Researcher: The target is a nonstructural protein from Microviridae sp., possibly a single domain of it, and the binder is a nanobody.

Target sequence: MKTILCSIFDIKSGVYTAPSAFMNDATAIRSATILRADPASPMYAHPEDYVLYKIGEFENTDCSITMETPPIPLGKFIEFKVPAAPTAVDPKNENDPRLEEAKS

Starting nanobody: EVQLVESGGGVVQPGGSLRLSCVASRITISDNVMAWYRQTPGNQRDWLATIGSLGTEYYADSVKGRFTVSRDNAKNTVYLQMNSLRPEDTALYYCRDHNNEYWGQGTLVTVSS

What does the site look like?

Modeller: Numbering each chain sequentially, the target offers a largely nonpolar strand around I72, P73 and L74, plus helical stretches bearing the acidic D25 and E79. The nanobody's CDR2 meets P73 and E79, while CDR3 lies near D25. Every structure and binding outcome here is computed from a model, not measured.

Researcher: Does S53T, in CDR2, disrupt association?

Modeller: Yes, association is predicted to weaken. Threonine keeps serine's hydrogen bond to the target's E79 backbone, but binder V33 loses contact with target F80. The extra methyl may shift the fit.

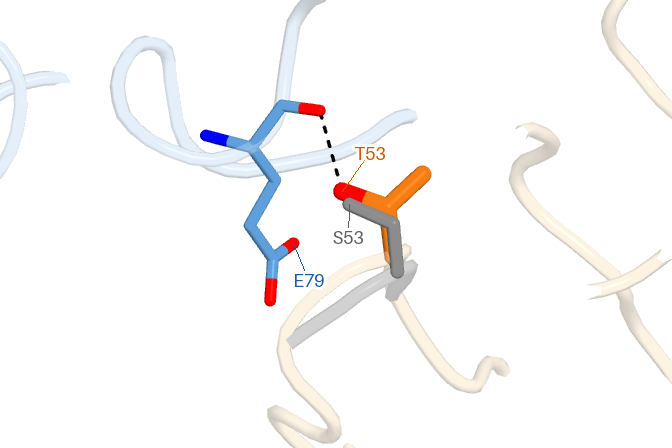
S53T near target E79, with the old side chain gray, the new one orange and target residues blue. The close-ups each come from a single predicted structure, whose polar contacts are dashed; the discussion ignores those that don't recur across predictions.

Researcher: Is R96N, in CDR3, enhancing, neutral or detrimental?

Modeller: Detrimental to predicted affinity. Arginine forms a salt bridge with target D25, whereas the shorter, neutral asparagine makes no lasting contact. A new hydrogen bond from binder H98 to D25 apparently cannot compensate.

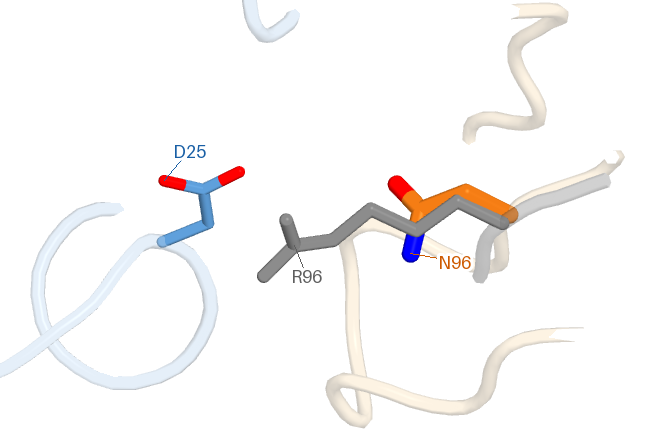
R96N near target D25.

Researcher: How does T56K, in CDR2, affect binding strength?

Modeller: Predicted strength falls sharply. Threonine makes two hydrogen bonds to target E79, one through its own backbone. Lysine merely rests against E79, so opposite charge seems a poor substitute for those bonds.

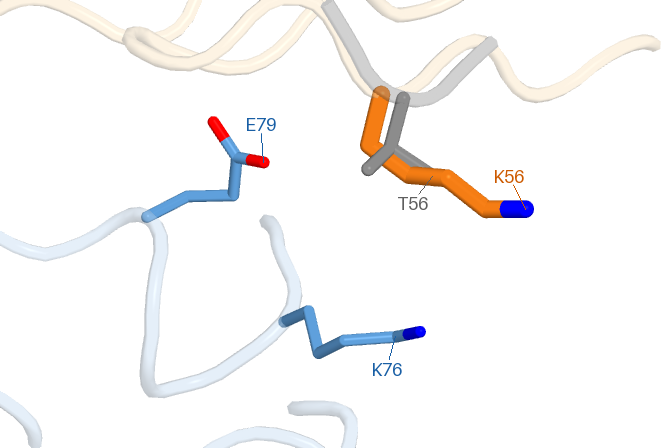
T56K with target K76 and E79.

Researcher: Does H98F, in CDR3, disrupt association?

Modeller: No, modelled association improves, and this mutant becomes the current lead. Phenylalanine keeps histidine's backbone hydrogen bond with target A26 and its contact with L74, and adds D25. Binder Y37 also gains target I72, though binder L54 loses a hydrogen bond to E79. A less polar ring probably suits the neighbouring leucine.

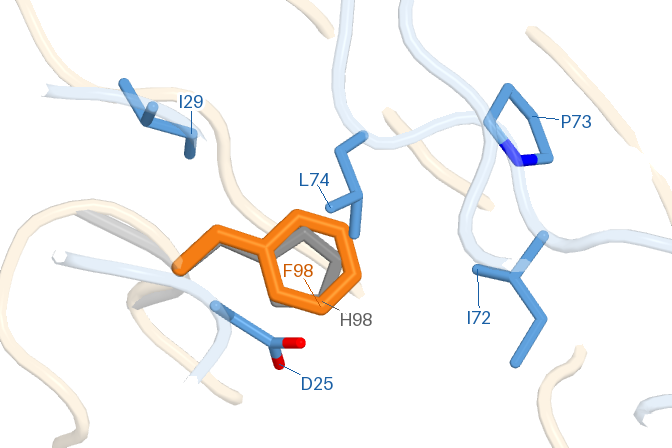
H98F among target D25, I29, I72, P73 and L74.

Researcher: How would you classify S53T together with L54G, in CDR2?

Modeller: Strongly detrimental in the prediction. Threonine retains the E79 backbone bond, but glycine gives up leucine's packing against target I78 and E79. Losing that hydrophobic cover plausibly hurts, although S53T is also unfavorable alone, and L54G is not isolated.

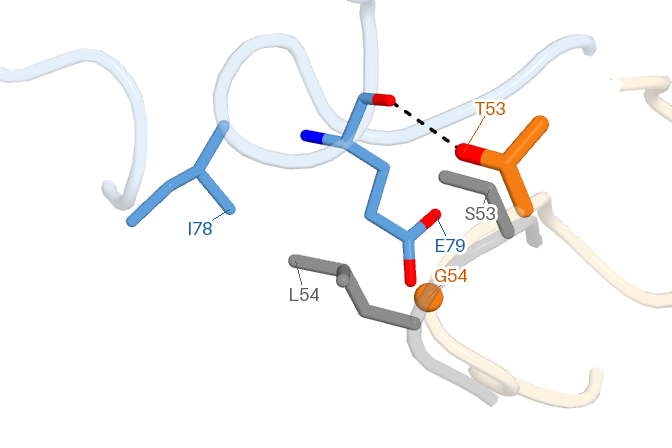
L54G and S53T beside target I78 and E79.

Researcher: What does Y58W, in CDR2, do to binding strength?

Modeller: Computed strength increases, so it joins H98F in the current lead. Tyrosine touches only target P73, while tryptophan spans V51, P73, G75 and K76. Its broader ring likely covers the strands better. Binder L54 also regains its bond to E79, and T56 reaches target K76.

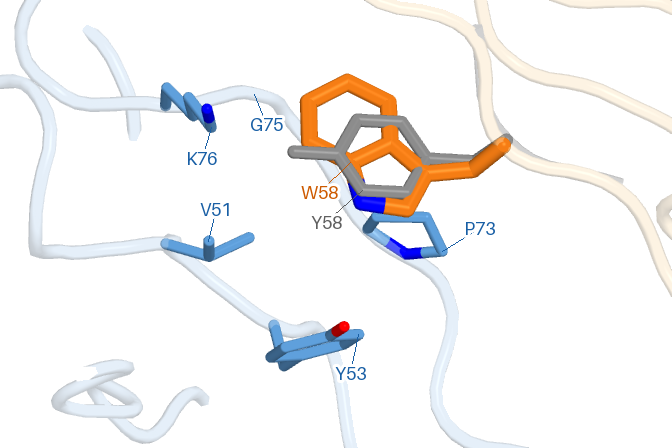
Y58W against target V51, Y53, P73, G75 and K76.

Researcher: Does R96W disrupt association?

Modeller: Yes, severely, according to the model. Tryptophan hydrogen-bonds to target D25 but cannot form arginine's salt bridge. Both neutral replacements do worse, suggesting that the charge matters.

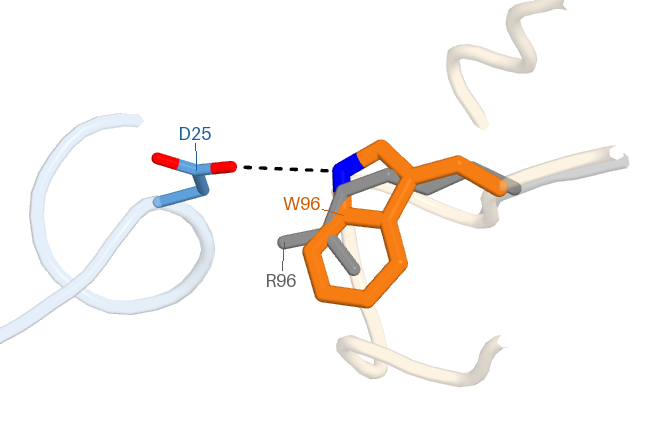
R96W near target D25.

Researcher: Which way does W58R move affinity?

Modeller: Steeply downward in the prediction. Tryptophan lies across target V51, P73, G75 and K76, but this mutant cannot be placed reliably, so its contacts are unknown. A flexible cation presumably suits that mostly nonpolar patch poorly.

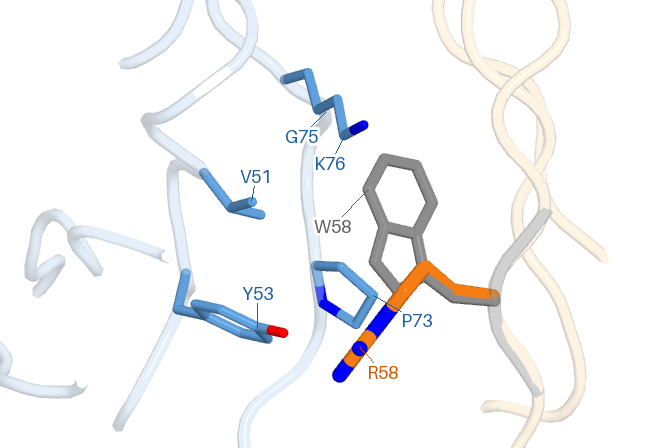
W58R laid onto the earlier design's pose, with target V51, Y53, P73, G75 and K76.

Researcher: What is the impact of S53V?

Modeller: Predicted binding strength decreases. Valine touches target E79 and bonds to it through its own backbone, but lacks the hydroxyl for serine's bond. Binder L54 loses its E79 bond too. As with threonine, a bulkier residue may unsettle the loop.

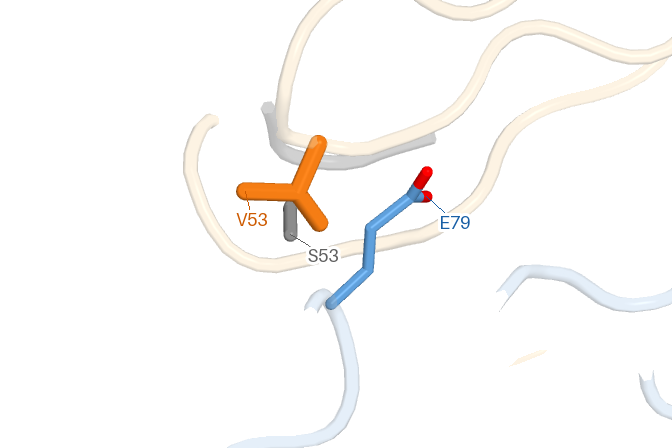
S53V beside target E79.

Researcher: Do G52I and S53N together disrupt association?

Modeller: Yes, predicted association is badly disrupted. In the current lead, CDR2's G52 grazes target E79 and S53 bonds to its backbone. The mutant has no dependable placement. Crowding is plausible, but neither mutation can be singled out.

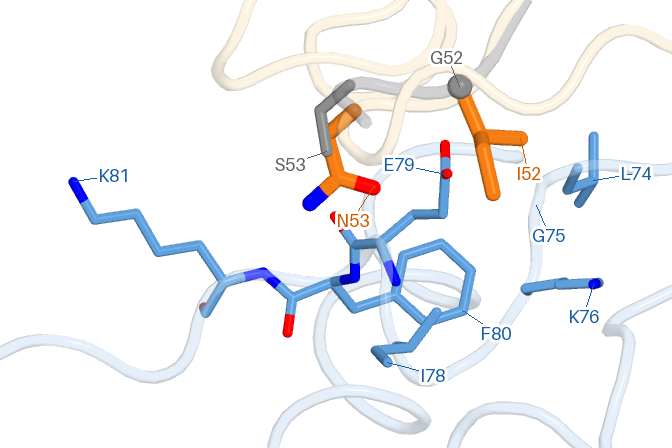
G52I and S53N laid onto the earlier design's pose, near target L74, I78, E79 and F80.

Researcher: Is G55R, in CDR2, enhancing, neutral or detrimental?

Modeller: About neutral for computed affinity, so the current lead stays. Glycine and arginine both only brush target E79, and no salt bridge forms. The side chain probably points away.

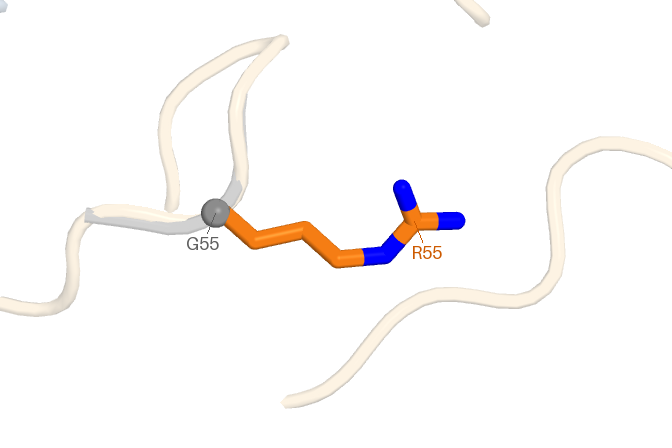
G55R, with no target residue close enough to be drawn.

Researcher: How does T56R affect binding strength?

Modeller: Modelled strength decreases. Threonine's two bonds to target E79 vanish, and its packing against target K76 gives way to two positive charges close together. As with lysine, a long basic side chain seems unable to replace the compact hydroxyl.

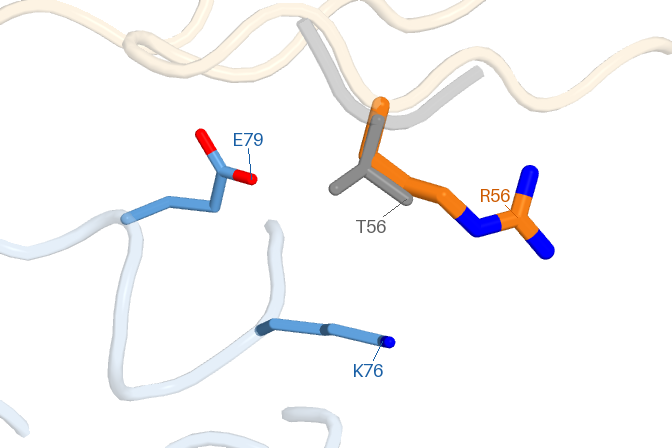
T56R with target K76 and E79.

Researcher: Does N100T, in CDR3, disrupt association?

Modeller: No, predicted association is essentially unaffected, and the mutation is not kept. Asparagine only skims target A26, and threonine has no steady partner. Some neighbouring contacts are lost, but the position looks peripheral.

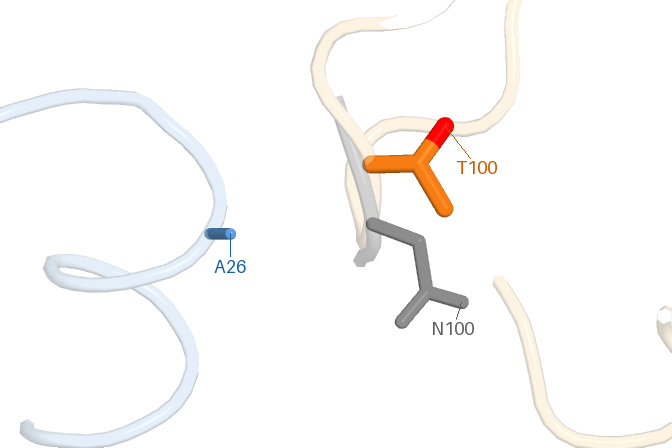
N100T near target A26.

Researcher: How would you classify T50S, in CDR2?

Modeller: Detrimental, as computed. Threonine nestles against target P73 and hydrogen-bonds to its backbone. Serine hardly reaches it, and binder W58 loses target V51. The methyl probably adds packing and orients the hydroxyl.

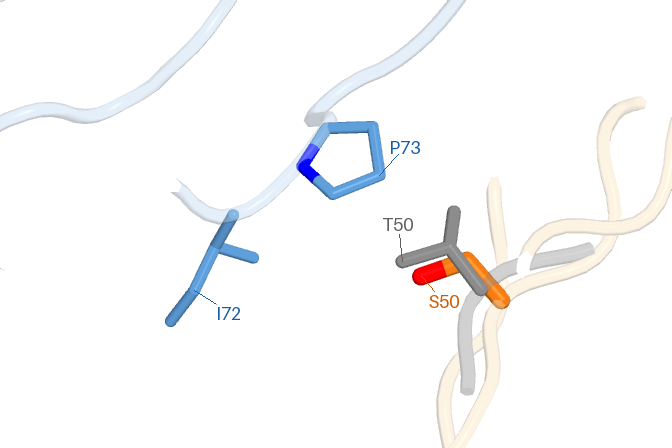
T50S beside target I72 and P73.

Researcher: What does S53K do to binding strength?

Modeller: Predicted strength drops greatly. Lysine loses serine's bond to the target's E79 backbone, instead touching E79 and bonding through its own backbone, without a salt bridge. Size may again matter, though the contacts do not explain so large a loss.

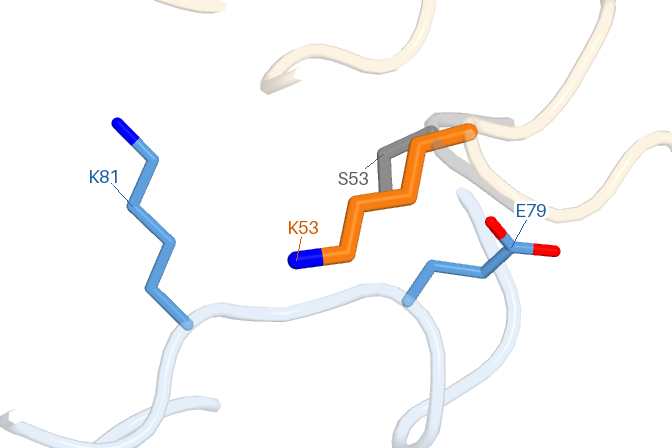
S53K with target E79 and K81.

Researcher: Do V33N, in CDR1, and E101S, in CDR3, together disrupt association?

Modeller: No, association is predicted to improve, and both enter the current lead. Asparagine trades valine's contacts with target G75 and F80 for a hydrogen bond to the L74 backbone. Serine touches less of the target than glutamate, but keeps N24 and the A26 backbone bond, and bonds to D25 without placing a second negative charge beside it. Either change could explain the gain.

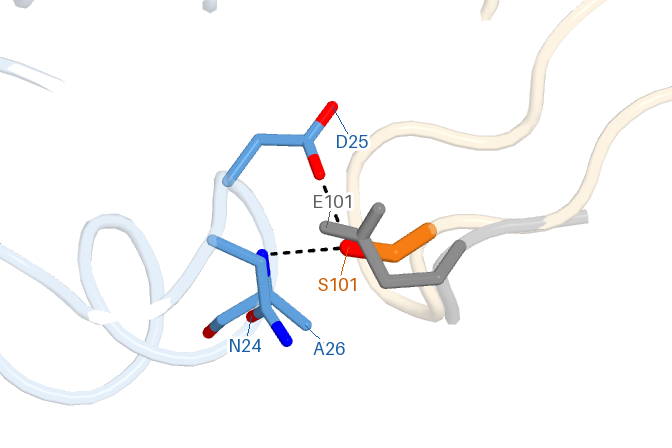
E101S with target N24, D25 and A26.

Researcher: Are S53N and S101L together enhancing, neutral or detrimental?

Modeller: Detrimental in the model. Asparagine preserves the bond to target E79's backbone and adds some packing. Leucine touches target N24 and A26 but forfeits both of serine's hydrogen bonds. That loss may be the cause, though the two mutations cannot be separated.

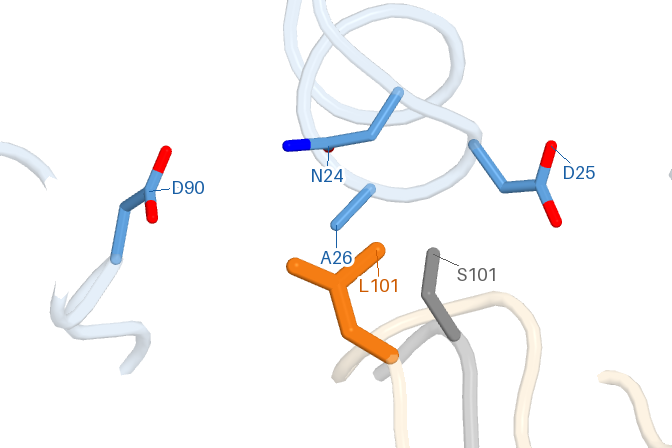
S101L near target N24, D25 and A26.

Researcher: Which design is best overall?

Modeller: The one carrying V33N, Y58W, H98F and E101S. It is predicted to bind far better than the start, with a confidently modelled interface.

Final nanobody: EVQLVESGGGVVQPGGSLRLSCVASRITISDNNMAWYRQTPGNQRDWLATIGSLGTEWYADSVKGRFTVSRDNAKNTVYLQMNSLRPEDTALYYCRDFNNSYWGQGTLVTVSS

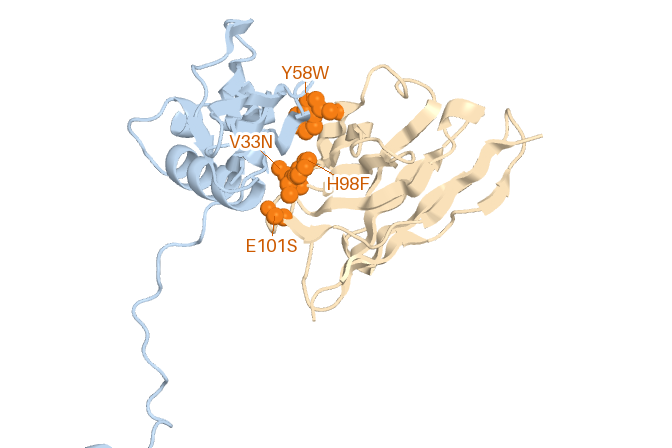
The final complex, with the target pale blue, the binder pale orange and side chains differing from the start as orange spheres.

Researcher: So what does this target want from a binder?

Modeller: The predictions favor aromatic cover over its strands: binder W58 across target V51 and P73 to K76, and F98 against target L74. Binder T50 adds a methyl and hydroxyl at target P73, alongside framework Y37 and W47 at I72.

Around target E79, they favor the small hydroxyls of binder S53 and T56, probably supported by L54's hydrophobic side chain. At target D25, they favor binder R96's positive charge. The binder's neutral hydrogen-bonders N33 and S101 are supported only as a pair, and its D31 keeps a salt bridge with target K81, though no mutant tests it.

They argue against enlarging binder position 53, trimming 50, neutralizing 96, or putting long cations at 53, 56 or 58. Positions 55 and 100 tolerate the changes tried, without predicted gain.